The target is a TIGR00725 family protein: MKSSGWSVERPLRIAVVGSSEATPQEEAWAYTVGRRLAEAGAVVICGGRGGVMEAVCRGAVEAGGLTVGILPGSDPAEANPYVRLPLPTGLGEARNALVVRAAEAVIAIGGEFGTLSEIALALKWGIPVIGLGTWTLHRPGITVPMETVSSPEEAVARALARARARHAPAS

The starting nanobody, numbered sequentially along its chain, is: QVQLVESGGGLVRTGGSLRLSCAASGSINDDYLFKWYRQAPGLQREWIATISSRYPPSYASSVEGRFTGSRENEETVYLYLNNLEPEDTAVYYCEVFHIRTWESYWGQGTQVTVSS

Co-folded model of the target and the binder:
């Protein structure tokens, strides 16, 4: 039993990526992902704008979680209202690399080519990627290490498991 | 400045029900969320429900299906606790939370005790 007043472990950082013009289904998925991540004590990392990003932030905030928005512009007021920590960059779309790099796992929900580029960066950097209603990738002779799931609950469970495994002691 | 009063706690048998209320004083608008938390002795405070004027209520997995939140008006919310079990024994707190400023106001809590 830990004594009160000692340090708390760093929370896991999970990026959630997806379209700023999400469908109703994608919004519902993102909301559930955000709520479940917050229940698990994880920090939500996103691009801080609308659609999937706003829905995941709303779910997280409603469940008492922390949300970080890495913004394309220079004004923190550009963030959706559920971003607790708006981080302006002024990098436009280039800030997508920062969203991915900040994360210990990535959940991709729907999305188009912006989302695909974030998936590709995560795969390149060995950051676990869990896909929900998003791209599937195939190249002959290449094993693509992306997991595809069919529910937001499964997406969260797998993202957290993969993020925790990165902190496991070497054996 | 917002002040909160929780009420409705008490002693109830396993399987019983209670209604908690949270009454806020001050200017409350759509940017405020009412949140319910509970804390059993020796444990960390646990989020259990959020009640919004704009969206349906949300619940922690541990109470989903058993607890129901509703908003009577801008300043008063209820939490209906159904099918109570001994592990639901805790002090229940209401928080009013502003989504844009992140200002947070808390009540003193109301004790819920579930006997077996």
């Amino acid at each position: 039993m830990k004594s009160s007043g000692w340090s708390v472990e760093r929370p896991l950082r999970i990026a959630v990526v997806g379209s700023s013009e999400a469908t109703p289904q994608e919004e519902a998925w993102a909301y559930t992902v955000g709520r479940r991540l917050a229940e698990a004590g994880a920090v939500v990392i996103c691009g801080g704008r609308g659609g999937v990003m706003e829905a995941v932030c709303r779910g997280a905030v409603e469940a008492g979680g922390l949300t970080v928005g890495i913004l394309p512009g220079s004004d923190p007021a550009e963030a959706n209202p559920y971003v607790r920590l708006p981080l302006p960059t002024g990098l436009g779309e280039a800030r997508n690399a920062l969203v991915v790099r900040a994360a210990e796992a990535v959940i991709a929900i729907g999305g188009e080519f912006g989302t695909l580029s974030e998936i590709a960066l995560a795969l390149k950097w060995g950051i676990p990627v869990i896909g929900l209603g998003t791209w599937t990738l195939h190249r002959p002779g290449i094993t693509v290490p992306m997991e595809t799931v069919s529910s937001p609950e499964e997406a969260v469970a797998r993202a957290l498991a993969r993020a925790r495994a990165r902190h496991a002691p070497a054996s | 400045q917002v002040q909160l009063v929780e009420s409705g706690g008490g002693l109830v048998r396993t399987g019983g029900s209670l209604r908690l209320s949270c009454a806020a004083s001050g200017s409350i608008n759509d940017d405020y969320l009412f949140k319910w938390y509970r804390q059993a002795p020796g444990l960390q405070r646990e989020w259990i429900a959020t009640i919004s004027s704009r969206y349906p209520p949300s619940y922690a997995s541990s109470v989903e299906g058993r607890f129901t939140g509703s908003r009577e008006n801008e300043e008063t919310v209820y939490l209906y606790l159904n099918n109570l079990e001994p592990e639901d024994t805790a002090v229940y707190y209401c928080e009013v939370f502003h989504i844009r400023t992140w200002e947070s106001y808390w009540g003193q809590g109301t004790q819920v005790t579930v006997s077996s």

All structures and binding outcomes here are computed predictions, not assay results.

## Step 1: CDR3 position 100

The first mutation is R100->I, at a binder residue that only grazes the target's P81. Versus the starting design, the variant is predicted to be a much weaker binder, and it is dropped. It has no reliable binding pose. So light a contact does not explain the loss, though the arginine may matter to the loop itself.

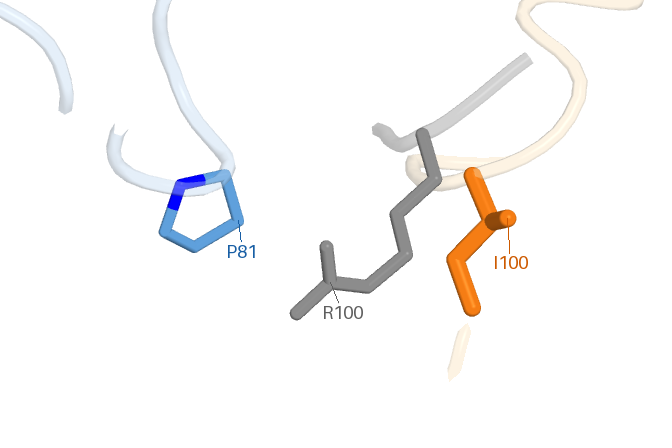
R100->I near the target's P81, with the old side chain gray, the new one orange and target residues blue. These views use one predicted model apiece and draw its polar contacts as dashes; the description keeps to bonds found in a majority of the models.

## Step 2: CDR1 position 33

L33->K changes a leucine that brushes the target's V61 and E62. Once it is introduced, the nanobody is expected to bind far more weakly, so the starting design remains the current lead. No convincing complex emerges. Lysine might seem a natural partner for E62, but the site may need a compact, nonpolar residue.

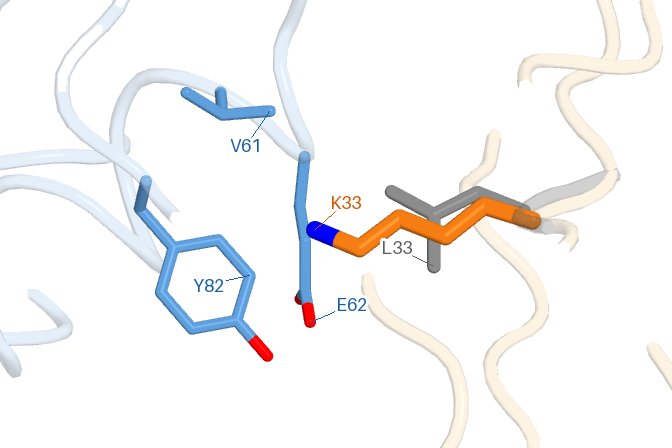
L33->K with the target's V61, E62 and Y82.

## Step 3: Positions 35 and 50

K35->R in CDR1 comes with T50->G in CDR2. K35 hydrogen-bonds to the backbone of the target's V61, T50 to that of E62, and both rest against E62. With the pair installed, the binder is predicted to be far inferior, and neither is kept. The pose becomes uncertain. Arginine can still donate a hydrogen bond, whereas glycine has no side chain, so I suspect T50->G, although the two are not tested apart.

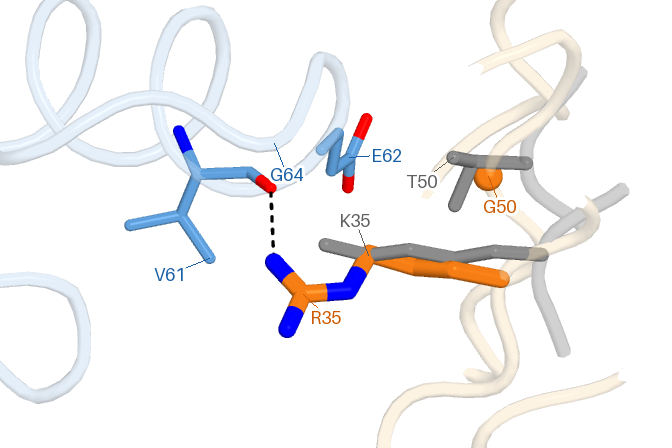
K35->R and T50->G with the target's V61, E62 and G64.

## Step 4: CDR2 position 55

Y55->P replaces a ring that lies against the target's R58. It sharply reduces predicted binding, and the current lead stands. The variant finds no dependable pose. Proline removes a flat face well suited to an arginine, and it makes three prolines in a row, which could distort CDR2.

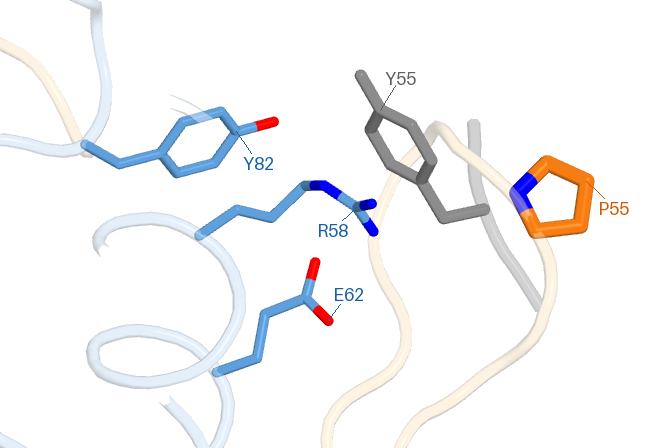
Y55->P with the target's R58, E62 and Y82.

## Step 5: CDR3 position 102

W102->I alters the tryptophan that covers the target's V61 and R84. Versus the current lead, this is probably a much weaker binder, and it is set aside. Its placement on the target is unresolved. Isoleucine is hydrophobic too, but it likely cannot span a valine and an arginine as the broad indole does.

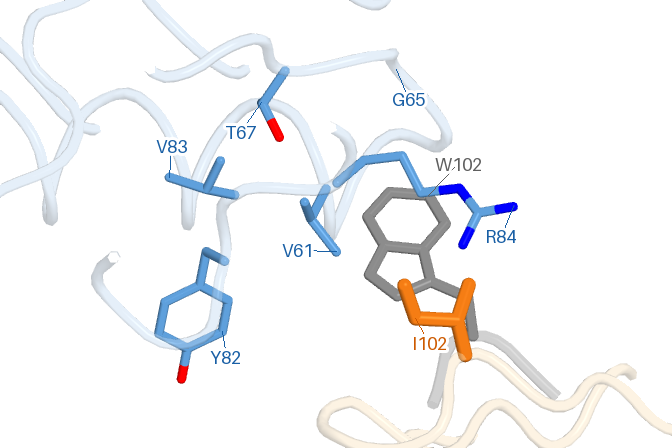
W102->I with target residues including V61, Y82, V83 and R84.

## Step 6: CDR2 position 59

Y59->T changes a residue that hydrogen-bonds through its backbone to the target's R35. Once it is introduced, the nanobody becomes a far tighter binder in the model, and this is the new lead. T59 makes the same backbone bond, so its contacts do not account for the gain. Perhaps a small, beta-branched residue holds this stretch in a better shape.

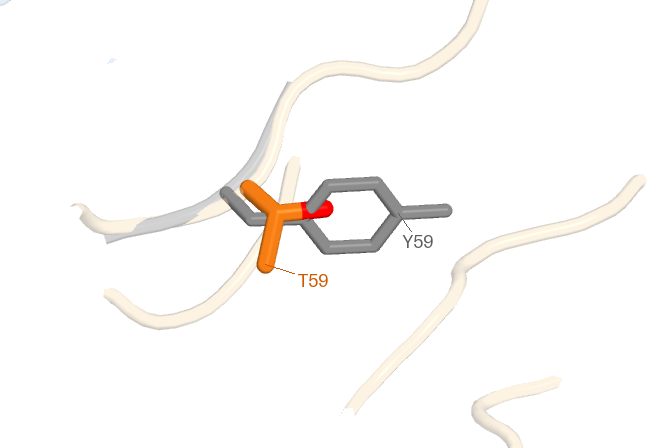
Close-up of Y59->T in the binder.

## Step 7: Positions 55 and 97

Y55->F and F97->Y take a hydroxyl off one ring and add one to another. In the current lead, Y55 sits on the target's R58, and F97, in CDR3, on R84. With both installed, the binder is predicted to be superior, and both carry forward. F55 still lies on R58, while Y97 contacts V61 and R84 and hydrogen-bonds to the latter. That bond may help, but the credit cannot be divided between the mutations.

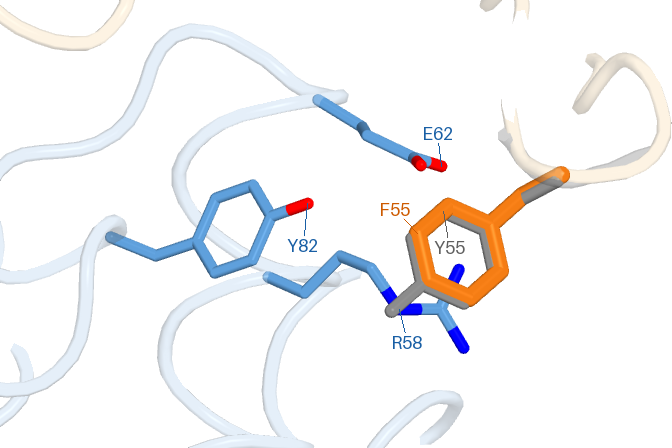
Y55->F with the target's R58, E62 and Y82.

## Step 8: Positions 33 and 55

L33->Y enlarges the leucine at the edge of the target's V61 and E62, and F55->Y restores the hydroxyl on the ring against R58. Together they greatly reduce computed binding, so the current lead is unchanged. No trustworthy pose remains. Earlier designs accommodate Y55, which makes crowding at position 33 the likelier cause.

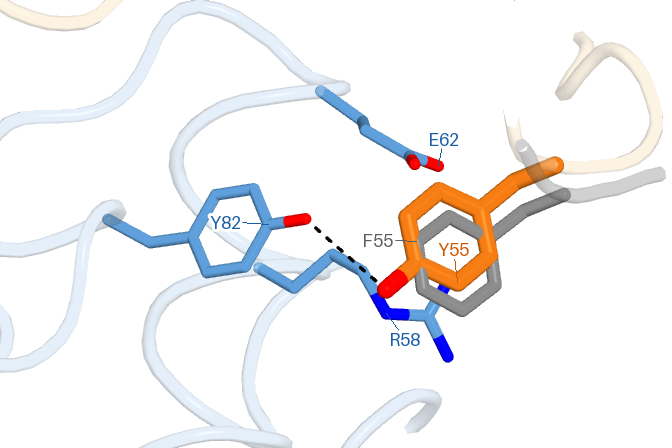
F55->Y with the target's R58, E62 and Y82.

## Step 9: CDR2 positions 53, 57 and 59

S53->I, P57->N and T59->Y arrive together. The binder's S53 and P57 have no persistent target contact, and T59 has its backbone bond to the target's R35. Versus the current lead, the variant probably binds much more weakly, and it is discarded. It does not settle into a clear pose. Undoing step 6 is plausibly costly, and losing the proline may also loosen the loop.

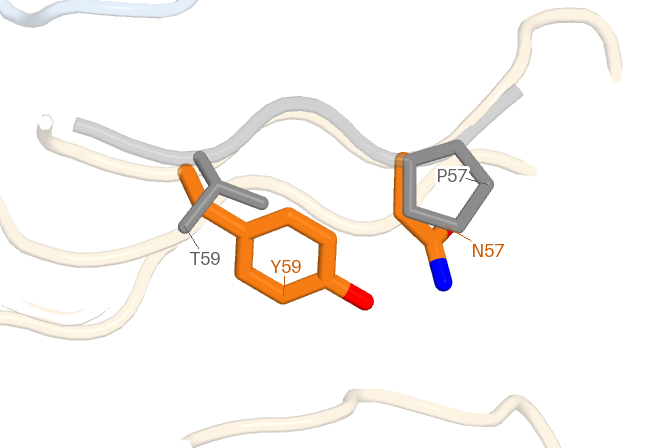
Close-up of T59->Y and P57->N in the binder.

## Step 10: CDR3 position 97

Y97->L removes the ring that contacts the target's V61 and R84, along with its hydrogen bond to R84. Once it is introduced, the nanobody is predicted to bind more tightly, and it becomes the current lead. L97 only skims V61, but the binder's W102 gains contact with the target's V61 and Y82 while leaving P86. A smaller neighbour may let the tryptophan seat better. The hydrogen bond from step 7 appears dispensable.

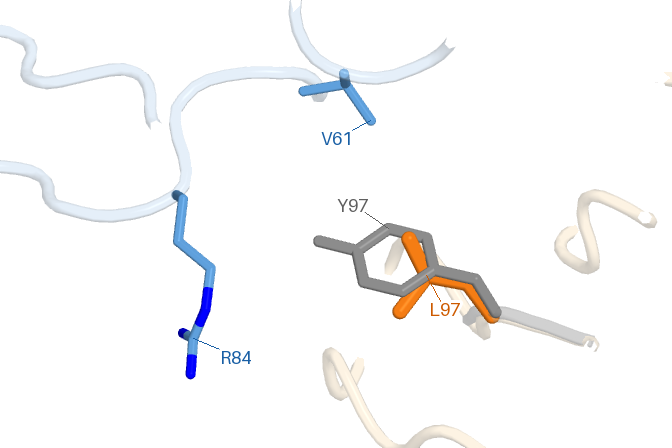
Y97->L with the target's V61 and R84.

## Step 11: Positions 58 and 99

S58->N in CDR2 is paired with I99->F in CDR3. The serine hydrogen-bonds to the target's E62, and the isoleucine leans on Y82. With these installed, the binder is expected to be far inferior, and the current lead stays. The model cannot place it with confidence. Both side chains grow, and either could overfill its site.

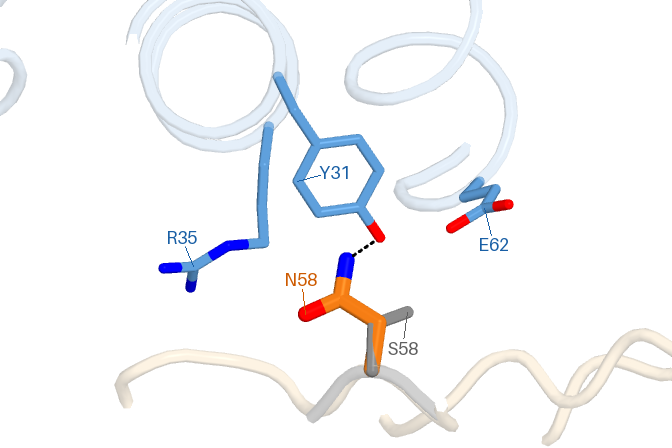
S58->N with the target's Y31, R35 and E62.

## Step 12: CDR2 positions 55 and 58

F55->V is combined with S58->N, changing the ring on the target's R58 and the hydroxyl bonded to E62. The pair cuts predicted binding heavily and is not kept. Again there is no well-defined complex. Asparagine is common to this step and the previous one, which casts suspicion on it, but valine also gives up the aromatic face against R58.

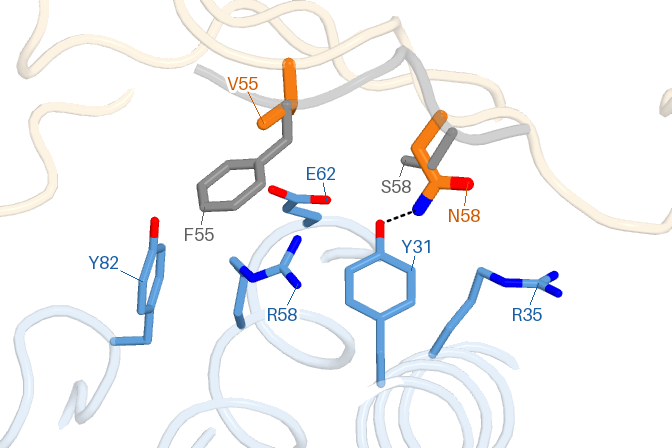
S58->N and F55->V with the target's Y31, R35, R58, E62 and Y82.

## Step 13: Positions 35, 55 and 102

The mutations are K35->S, F55->D and W102->F. The lysine bonds to the target's V61 backbone and touches E62, the phenylalanine lies on R58, and the tryptophan covers V61, Y82 and R84. Versus the current lead, the variant is probably a far weaker binder, and it is dropped.

The modelled nanobody adopts a different pose. S35 hydrogen-bonds to the target's R158, F102 rests on A40, A157, L160 and R164, and D55 sits unfavorably near the like charge of E154. Changing three anchors at once likely leaves too little to hold the original site.

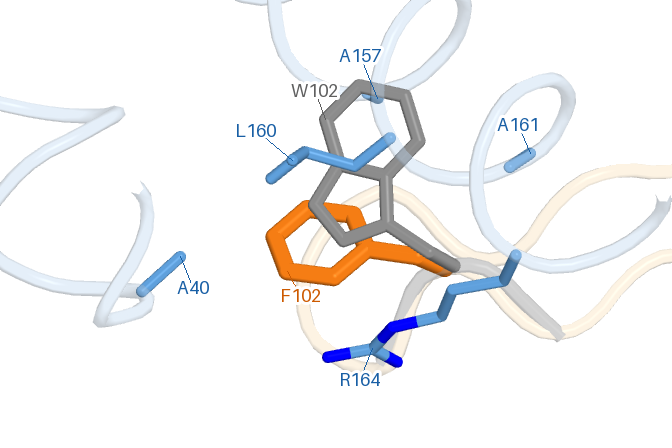
W102->F with the target's A40, A157, L160, A161 and R164.

## Step 14: Positions 30, 35 and 99

D30->E, K35->R and I99->L are all conservative. D30, in CDR1, has no lasting target contact, K35 bonds to the target's V61 backbone and touches E62, and I99 leans on Y82. Once they are introduced, predicted binding tightens, and all three enter the current lead.

E30 stays clear of the target, the binder's R35 keeps the V61 bond without the packing on E62, and L99 stays on Y82. The binder's W102 now also reaches V83, which may explain the gain, though no single mutation can claim it. Arginine's acceptance here strengthens the case against T50->G in step 3.

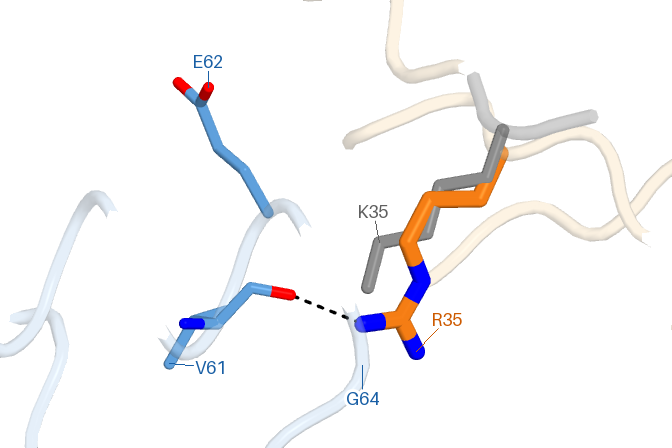
K35->R with the target's V61, E62 and G64.

## Step 15: Positions 58 and 97

S58->R replaces the serine bonded to the target's E62, and L97->Y replaces the leucine that skims V61. With both installed, the binder is predicted to be far inferior, so the current lead holds. No credible pose is found. Y97 reverses step 10 but has been compatible with this site before. I therefore suspect the arginine, which brings bulk and positive charge near the target's R35 and R36.

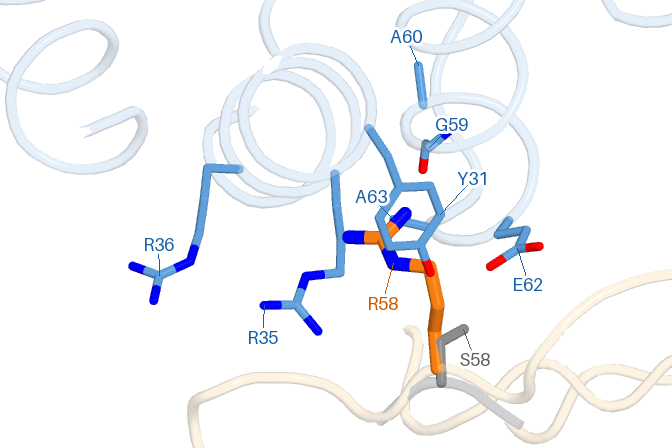
S58->R with target residues including Y31, R35, R36 and E62.

## What this target wants

The best design overall comes from step 14: QVQLVESGGGLVRTGGSLRLSCAASGSINEDYLFRWYRQAPGLQREWIATISSRFPPSTASSVEGRFTGSRENEETVYLYLNNLEPEDTAVYYCEVLHLRTWESYWGQGTQVTVSS

It carries D30->E, K35->R, Y55->F, Y59->T, F97->L and I99->L. It is predicted to bind far better than the start, with a confidently modelled interface.

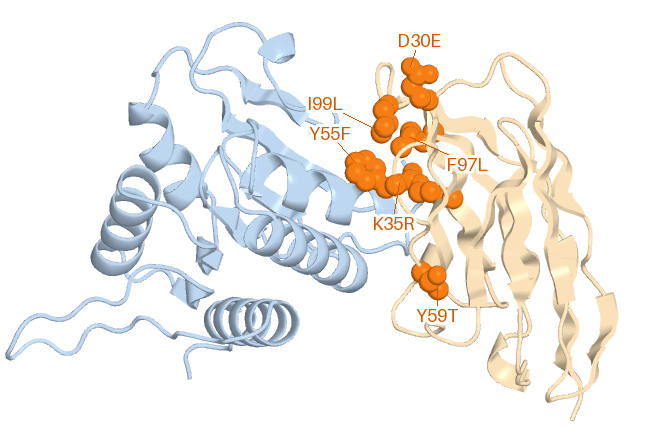
The final complex, with the target pale blue, the binder pale orange and side chains that differ from the start as orange spheres.

The predictions favor a binder that grips the target's helix around V61 and E62 with hydrogen bonds: a long, basic donor at binder position 35 and small hydroxyl residues at 50 and 58. Two framework residues, never varied here, extend that grip. W47 bonds to the E62 backbone and covers the target's R35, E39, E62 and A63, while S61 bonds to R36 and E39.

Around this core, the models favor an aromatic ring at 55 against the target's R58, threonine at 59, and an aliphatic residue at 99 against Y82. They also favor tryptophan at 102 across the target's V61, Y82, V83 and R84, with a modest leucine nearby at 97.

They argue against shrinking W102, losing the ring at 55, stripping T50 or enlarging S58, though the last two are only tested alongside other mutations. Light contact is no guarantee that a position is free to change, since replacing L33 with lysine or R100 with isoleucine is each enough to cause a large predicted loss.